# Nanobody swaps against a cytochrome c domain-containing protein from Acidobacteriota

Target sequence: MNAVLRCLWMIALTSTVCPSWLAAQSDAASLFKSKCVLCHAPDGSGNSPSGKALKAKDLRSEETQKKSDAELAQVITQGRNKMPAFGQKLNLGQIQQLVAYIHELAKK

Starting nanobody (VHH): QVQLQESGGGLVQAGGSLRLSCAASGSISSFNAMGWYRQAPGKQREFVAISFFGQTFYAGSVKGRFTISRDNAKNTVYLQMNSLEPEDTAVYYCNVFYDAEFYWGQGTQVTVSA

In silico complex, binder last:
């Protein structure tokens, strides 16, 4: 009886706290820094040496921000033009967290 | 902290070849991106080539003539330049992206005579 109650309590704690979501926000910023800043710059503007050279999109722009989350995830997964595909390097959860991170860049 | 030193520049006749080298103080296998840029007198610095995430891209004006490569054992990145034209005359800069920062070398002069 105690073992069943402890398992339910542990499941409820993990569901309510969801530490993976908090770690995923940290992971999204780290993933953006290591994978995206090269071309999109830290602020998402595309104003980096490589970003200007490869004509990277400004992620904060209305053009980018009005795209659906599914469209943004597909671009990250499959790549587009000179943007590399990340579907073999990142799992779906990481890509979805990057999409959420991209929306946060526009609030600045 | 990454230090970069370019070498291999010089004077060459049109149609000739040069290989530029960029020696790095850190392990180049850990760099996220490595590239070459150039600046001709009175012009803005322009992109030449980049290697990143297992892919390479070249400026249209050099595609098919220039090749970027790495030698991890020598901790060096290269730019092989073939079929050189007078318009390729510039100072060539090595560039790396590491730990969310860009690092530049001091440059090496390439001069292509007609």
């Amino acid at each position: 009886m105690n073992a069943v109650l402890r398992c339910l309590w542990m499941i409820a704690l993990t569901s309510t706290v969801c530490p993976s979501w908090l770690a995923a926000q940290s992971d999204a910023a780290s993933l953006f820094k290591s994978k995206c800043v090269l071309c999109h710059a830290p602020d998402g503007s595309g104003n980096s040496p490589s970003g200007k050279a490869l004509k990277a999109k400004d992620l904060r722009s209305e053009e980018t921000q009005k795209k659906s989350d599914a469209e943004l995830a597909q671009v990250i997964t499959q790549g587009r033009n000179k943007m590399p595909a990340f579907g073999q390097k990142l799992n779906l959860g990481q890509i979805q967290q990057l999409v959420a991170y991209i929306h946060e860049l526009a609030k600045k | 902290q990454v230090q970069l030193q370019e070498s291999g520049g010089g004077l060459v006749q049109a149609g000739g070849s040069l290989r530029l080298s960029c020696a790095a103080s850190g392990s180049i296998s850990s760099f996220n991106a490595m590239g070459w840029y150039r600046q001709a007198p009175g012009k803005q610095r322009e992109f030449v080539a980049i290697s990143f995430f297992g892919q390479t891209f070249y400026a249209g004006s050099v595609k098919g003539r220039f090749t970027i490569s790495r030698d991890n054992a020598k901790n060096t990145v290269y730019l092989q330049m073939n079929s050189l034209e007078p318009e390729d005359t510039a100072v060539y800069y090595c560039n790396v992206f590491y730990d969310a920062e860009f690092y530049w070398g001091q440059g090496t002069q390439v001069t292509v005579s007609a």

The site combines helical stretches of the target, carrying K33, K35, V37, L38, P49, S50, A53 and L54, with loop residues S48, K82 and P84. All three nanobody CDRs reach it, as do framework residues Y37, F47 and W104. Numbering runs sequentially along each chain and follows no antibody scheme.

Every structure and outcome here is a model's prediction rather than a measurement. Each round makes one swap in the current lead, initially the starting nanobody, and is judged against it.

## The CDR2 and CDR3 phenylalanines

Round 1 makes F57H in CDR2, where the phenylalanine rests against the target's L54 and K82. Computed binding goes up, and the variant becomes the current lead. H57 touches the same residues, so contacts alone do not explain the gain. A more polar side chain may be better suited to the edge of a charged lysine.

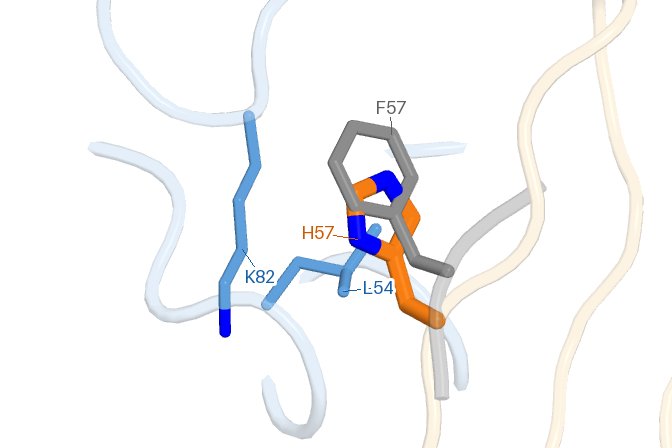
F57H beside target L54 and K82, with the old side chain in gray, the new one in orange and target residues in blue. The close-ups each come from a single predicted structure, whose polar contacts are dashed; a bond that most other predictions lack is treated as absent in the text.

Round 2 tries F52H, also in CDR2, replacing a ring that sits among the target's L38, L54 and P84. The variant ranks far lower and is dropped. H52 keeps those neighbors, but they are all nonpolar, and burying histidine's nitrogens among them probably costs hydration that nothing repays.

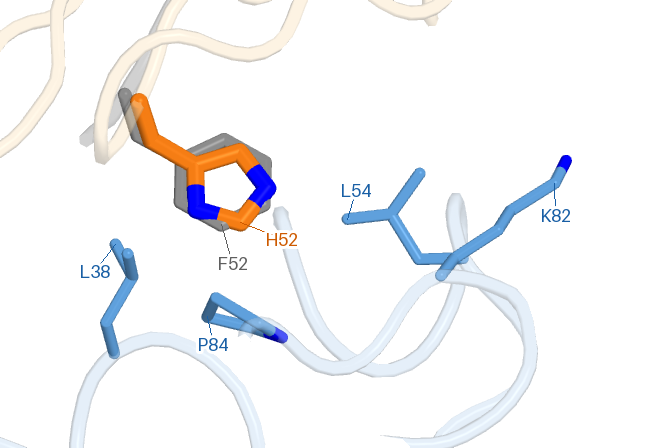
F52H with target L38, L54, K82 and P84.

In round 3, F97L changes a CDR3 residue that lies on the target's V37 and L38. The result is expected to be a weaker binder, so F97 stays. Leucine still reaches both residues, though it likely covers this hydrophobic patch less fully than a broad ring does.

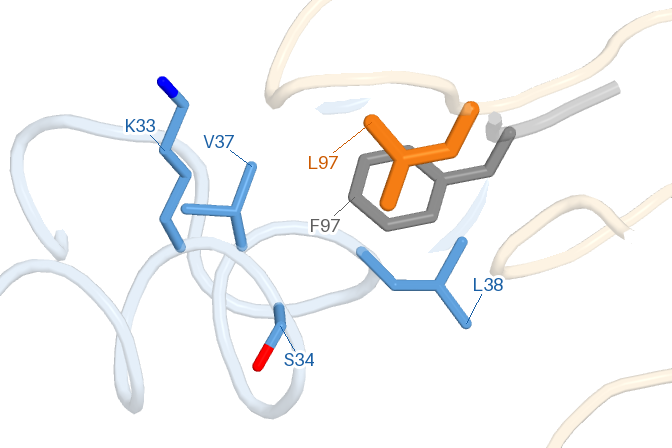
F97L with target K33, S34, V37 and L38.

## CDR1 beside the target's L38

Round 4 is A33Y, at a CDR1 alanine that touches the target's L38. It outperforms the current lead in silico and takes its place, carrying H57 along. Y33 keeps L38 and extends to the target's S50, which the binder's I50 now contacts too. The larger side chain seems to fill space that alanine leaves open.

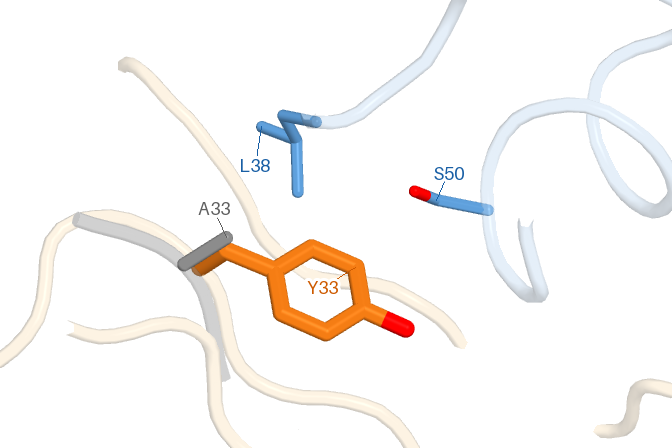
A33Y with target L38 and S50.

Next door, round 5 tests N32Y on an asparagine with no consistent target contact. Computed binding is essentially unchanged, and N32 is retained. Y32 hydrogen bonds to the backbone of the target's S34 and leans on L38. These additions bring no clear return, perhaps because fixing an exposed side chain in place costs about as much as it gains.

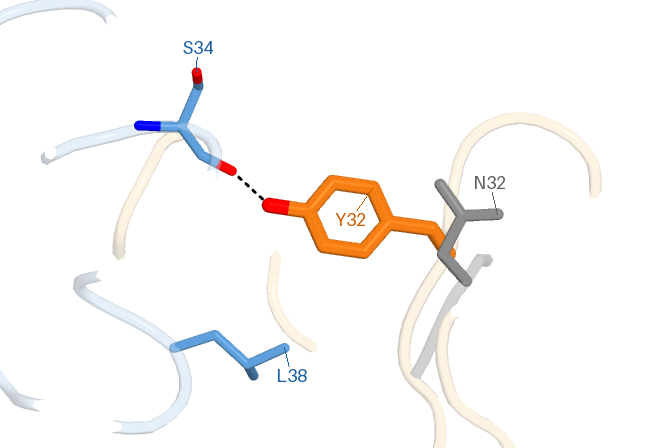
N32Y with target S34 and L38.

## CDR3 and CDR1 around the target's L38, P49 and S50

Round 6 brings F102S to CDR3, where the phenylalanine spans the target's L38, S48 and P49. The variant underperforms badly in silico and is set aside. It has no reliable predicted pose, so its contacts cannot be read. Serine presumably leaves most of the ring's space empty.

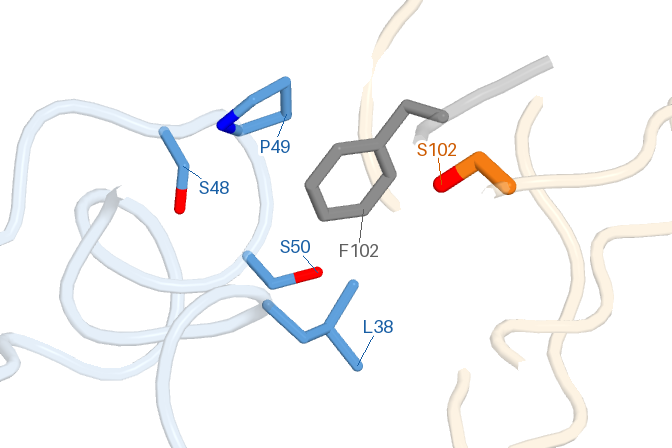
F102S with target L38, S48, P49 and S50.

Round 7 replaces the same ring over L38, S48 and P49 through F102L. Computed binding falls steeply, and the current lead stands. Again the model cannot place the nanobody with confidence, which suggests that a sizable hydrophobic side chain is not enough here.

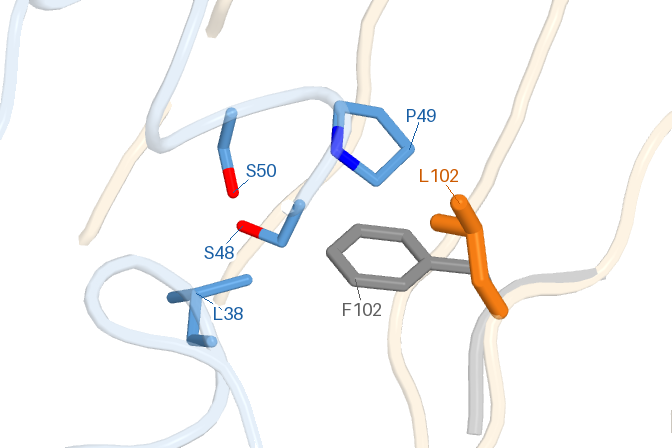
F102L laid onto the earlier design's pose, with target L38, S48, P49 and S50.

F102I, in round 8, offers that same patch a side chain that branches nearer the backbone. It ranks far below the current lead and is discarded. No dependable pose emerges. Like leucine, isoleucine lacks the flat face that probably lets phenylalanine lie against the target's proline.

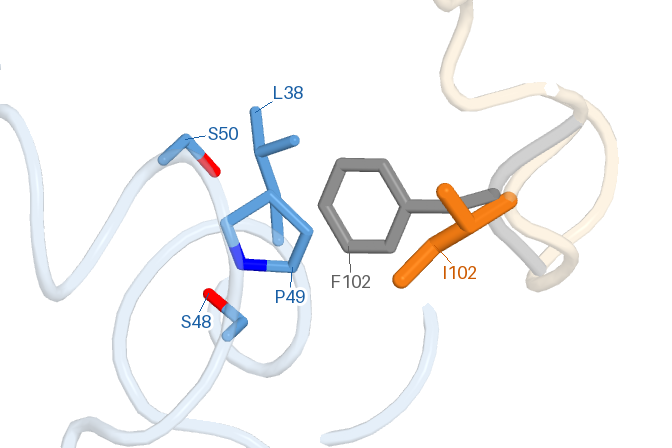
F102I laid onto the earlier design's pose, with target L38, S48, P49 and S50.

Round 9, F102H, puts a different ring where F102 meets L38, S48 and P49. This is expected to be a much weaker binder and is not kept. H102 holds only the target's P49, and the binder's I50 loses its contact with target S50. Histidine appears too small and polar to bridge from the proline to L38.

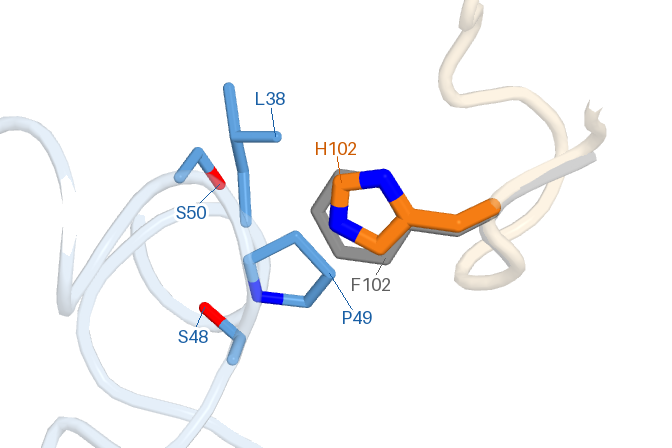
F102H with target L38, S48, P49 and S50.

Round 10 moves to CDR1 with Y33I, replacing the tyrosine that touches the target's L38 and S50. Computed binding drops sharply, so Y33 remains. The pose is too uncertain to interpret. The earlier gain over alanine likely depends on tyrosine's shape or reach, since isoleucine's bulk does not reproduce it.

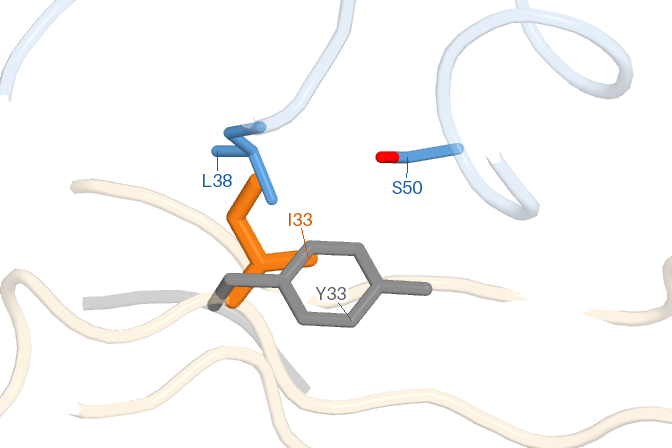
Y33I laid onto the earlier design's pose, with target L38 and S50.

Back in CDR3, round 11 applies F102Q to the residue covering the target's L38, S48 and P49. The variant ranks much lower, leaving the current lead in place. It yields no trustworthy pose. Glutamine has length, but a flexible chain with a polar tip is probably a poor match for leucine and proline.

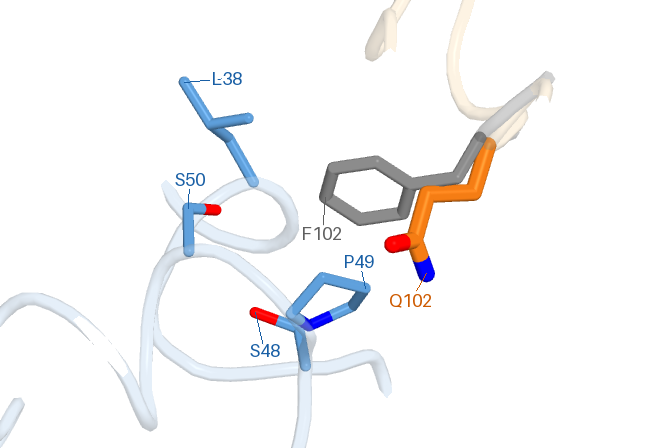
F102Q laid onto the earlier design's pose, with target L38, S48, P49 and S50.

## CDR2 and CDR3 across the site

Round 12 is I50F, at a CDR2 residue in contact with the target's S50 and L54. It underperforms in silico, and isoleucine is kept. F50 touches the same residues, while the binder's F53 picks up the target's K89. The larger ring may nudge the loop out of its preferred fit, though the contacts do not settle this.

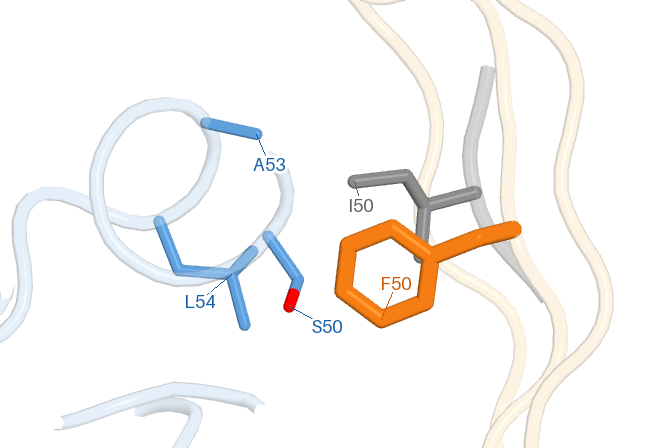
I50F with target S50, A53 and L54.

In round 13, H57E alters the CDR2 histidine lying against the target's L54 and K82. The two designs rank about level, so H57 stays. E57 keeps L54 and forms a salt bridge with K82. Elsewhere, the binder's F52 trades target P84 for K82, and its F53 settles onto L38 and P84. The binder's I50 loses target S50, however, and its Y37 loses a hydrogen bond to that serine's backbone. These losses plausibly offset the new charge pair.

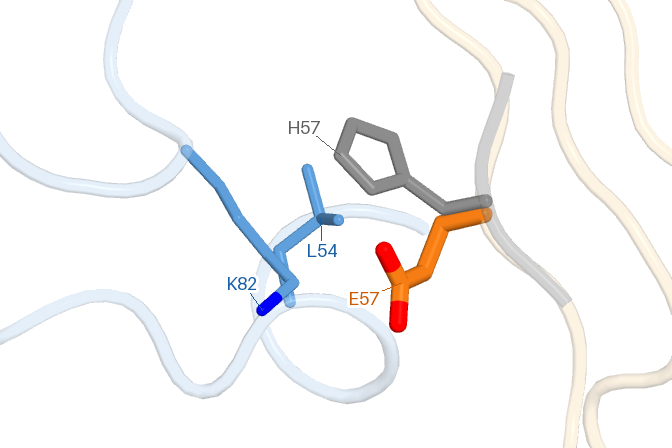
H57E with target L54 and K82.

Round 14 introduces A100R in CDR3, where the alanine touches the target's K33. Computed binding goes down, and the swap is dropped. R100 stays against K33 and hydrogen bonds to the target's S30, while the binder's F53 gains P84. Placing a positive charge beside a lysine may cost more than those contacts supply.

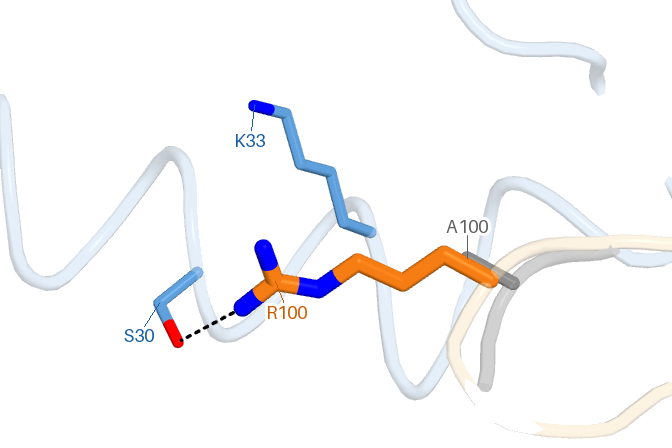
A100R with target S30 and K33.

N95F follows in round 15, changing a CDR3 asparagine that only grazes the target's P49. The variant is expected to be a far weaker binder and goes no further. Its pose cannot be assigned with confidence. The binder's Y37, F102 and W104 already surround that proline, so there may be no room for another ring.

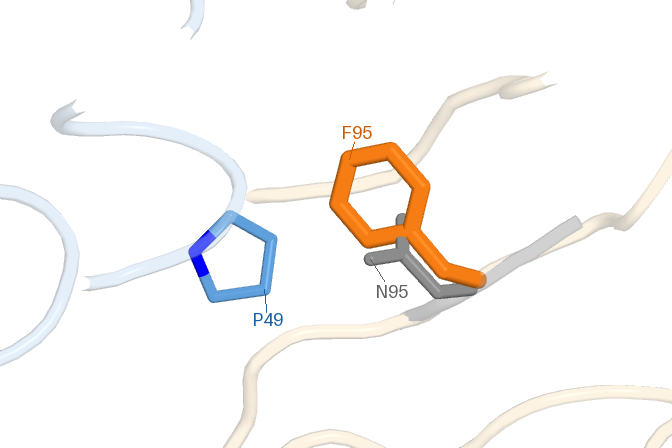
N95F laid onto the earlier design's pose, with target P49.

Round 16 makes F53R in CDR2, whose phenylalanine only brushes the target's L38 and P84 in the current lead. It ranks far lower, and F53 is retained. The model finds no convincing pose. Arginine would bring charge to a nonpolar patch near the target's K35, a possible reason why so light a contact proves so sensitive.

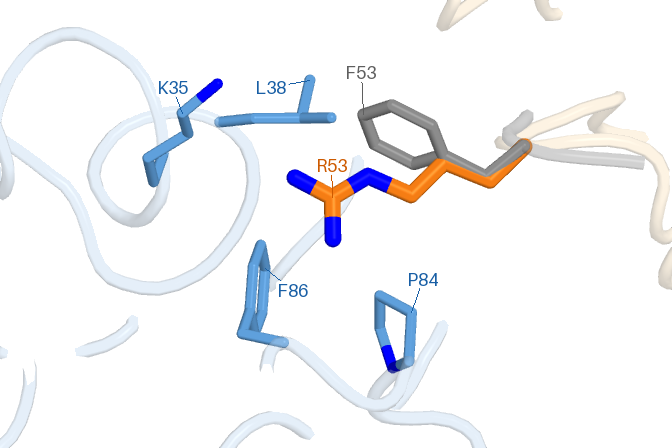
F53R laid onto the earlier design's pose, with target K35, L38, P84 and F86.

Round 17 tries F52M on the CDR2 ring nestled among the target's L38, L54 and P84. Computed binding rises, and this variant becomes the current lead. M52 keeps L54 and reaches the target's C39, while the neighboring F53 takes over L38 and P84. Taken with F52H, this suggests that the position needs nonpolar character more than a ring, and that a flexible chain lets both residues fit better.

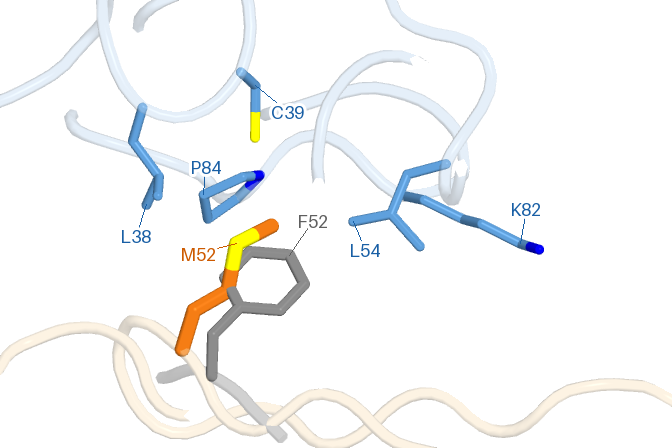
F52M with target L38, C39, L54, K82 and P84.

Round 18, F102Y, adds a hydroxyl to the CDR3 ring that spans the target's L38, S48 and P49. The variant performs about the same in silico, so F102 stays. Y102 still lies on L38 and P49, gives up S48, and hydrogen bonds to target S50 and the backbone of L38. The shared six-membered ring is probably what matters, with the new bonds roughly repaying the water the hydroxyl sheds.

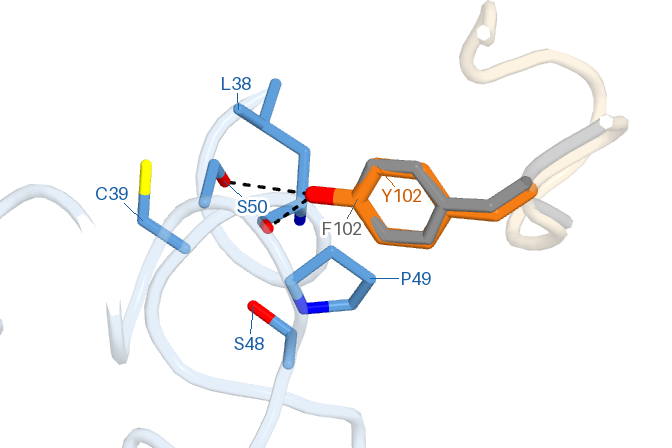
F102Y with target L38, C39, S48, P49 and S50.

## What the target wants from a binder

The best design overall comes from round 17 and carries A33Y+F52M+F57H. It ranks far higher than the starting nanobody, and its predicted interface is moderately confident.

Final sequence: QVQLQESGGGLVQAGGSLRLSCAASGSISSFNYMGWYRQAPGKQREFVAISMFGQTHYAGSVKGRFTISRDNAKNTVYLQMNSLEPEDTAVYYCNVFYDAEFYWGQGTQVTVSA

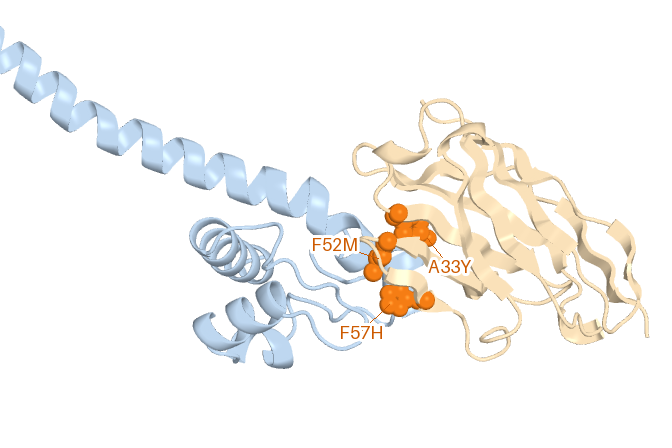
The whole final complex, with the target in pale blue, the binder in pale orange and side chains that differ from the start as orange spheres.

The predictions favor broad aromatic cover around the target's L38 and P49. Binder position 102 needs a six-membered ring, either phenylalanine or tyrosine, and every other residue tried there does far worse. Tyrosine is favored at binder position 33, between target L38 and S50, and phenylalanine at 97, over target V37 and L38. The untested framework supports this core: Y37 hydrogen bonds to the backbone of target P49 and S50, W104 rests on P49, and F47 meets target A53.

In CDR2, the predictions favor nonpolar side chains of the right shape: isoleucine at 50, flexible methionine at 52 toward target C39 and L54, and phenylalanine at 53 against target L38 and P84. Position 57, beside target K82, suits a polar residue, with histidine and glutamate about equal.

The changes to avoid are aliphatic replacements for the binder's rings at 33, 97 and 102, histidine at 52, arginine at 53 or 100, and extra bulk at 50 or 95. Added hydrogen bonds and a salt bridge bring no clear gain in computed binding in these rounds, where close nonpolar fit appears to count for more.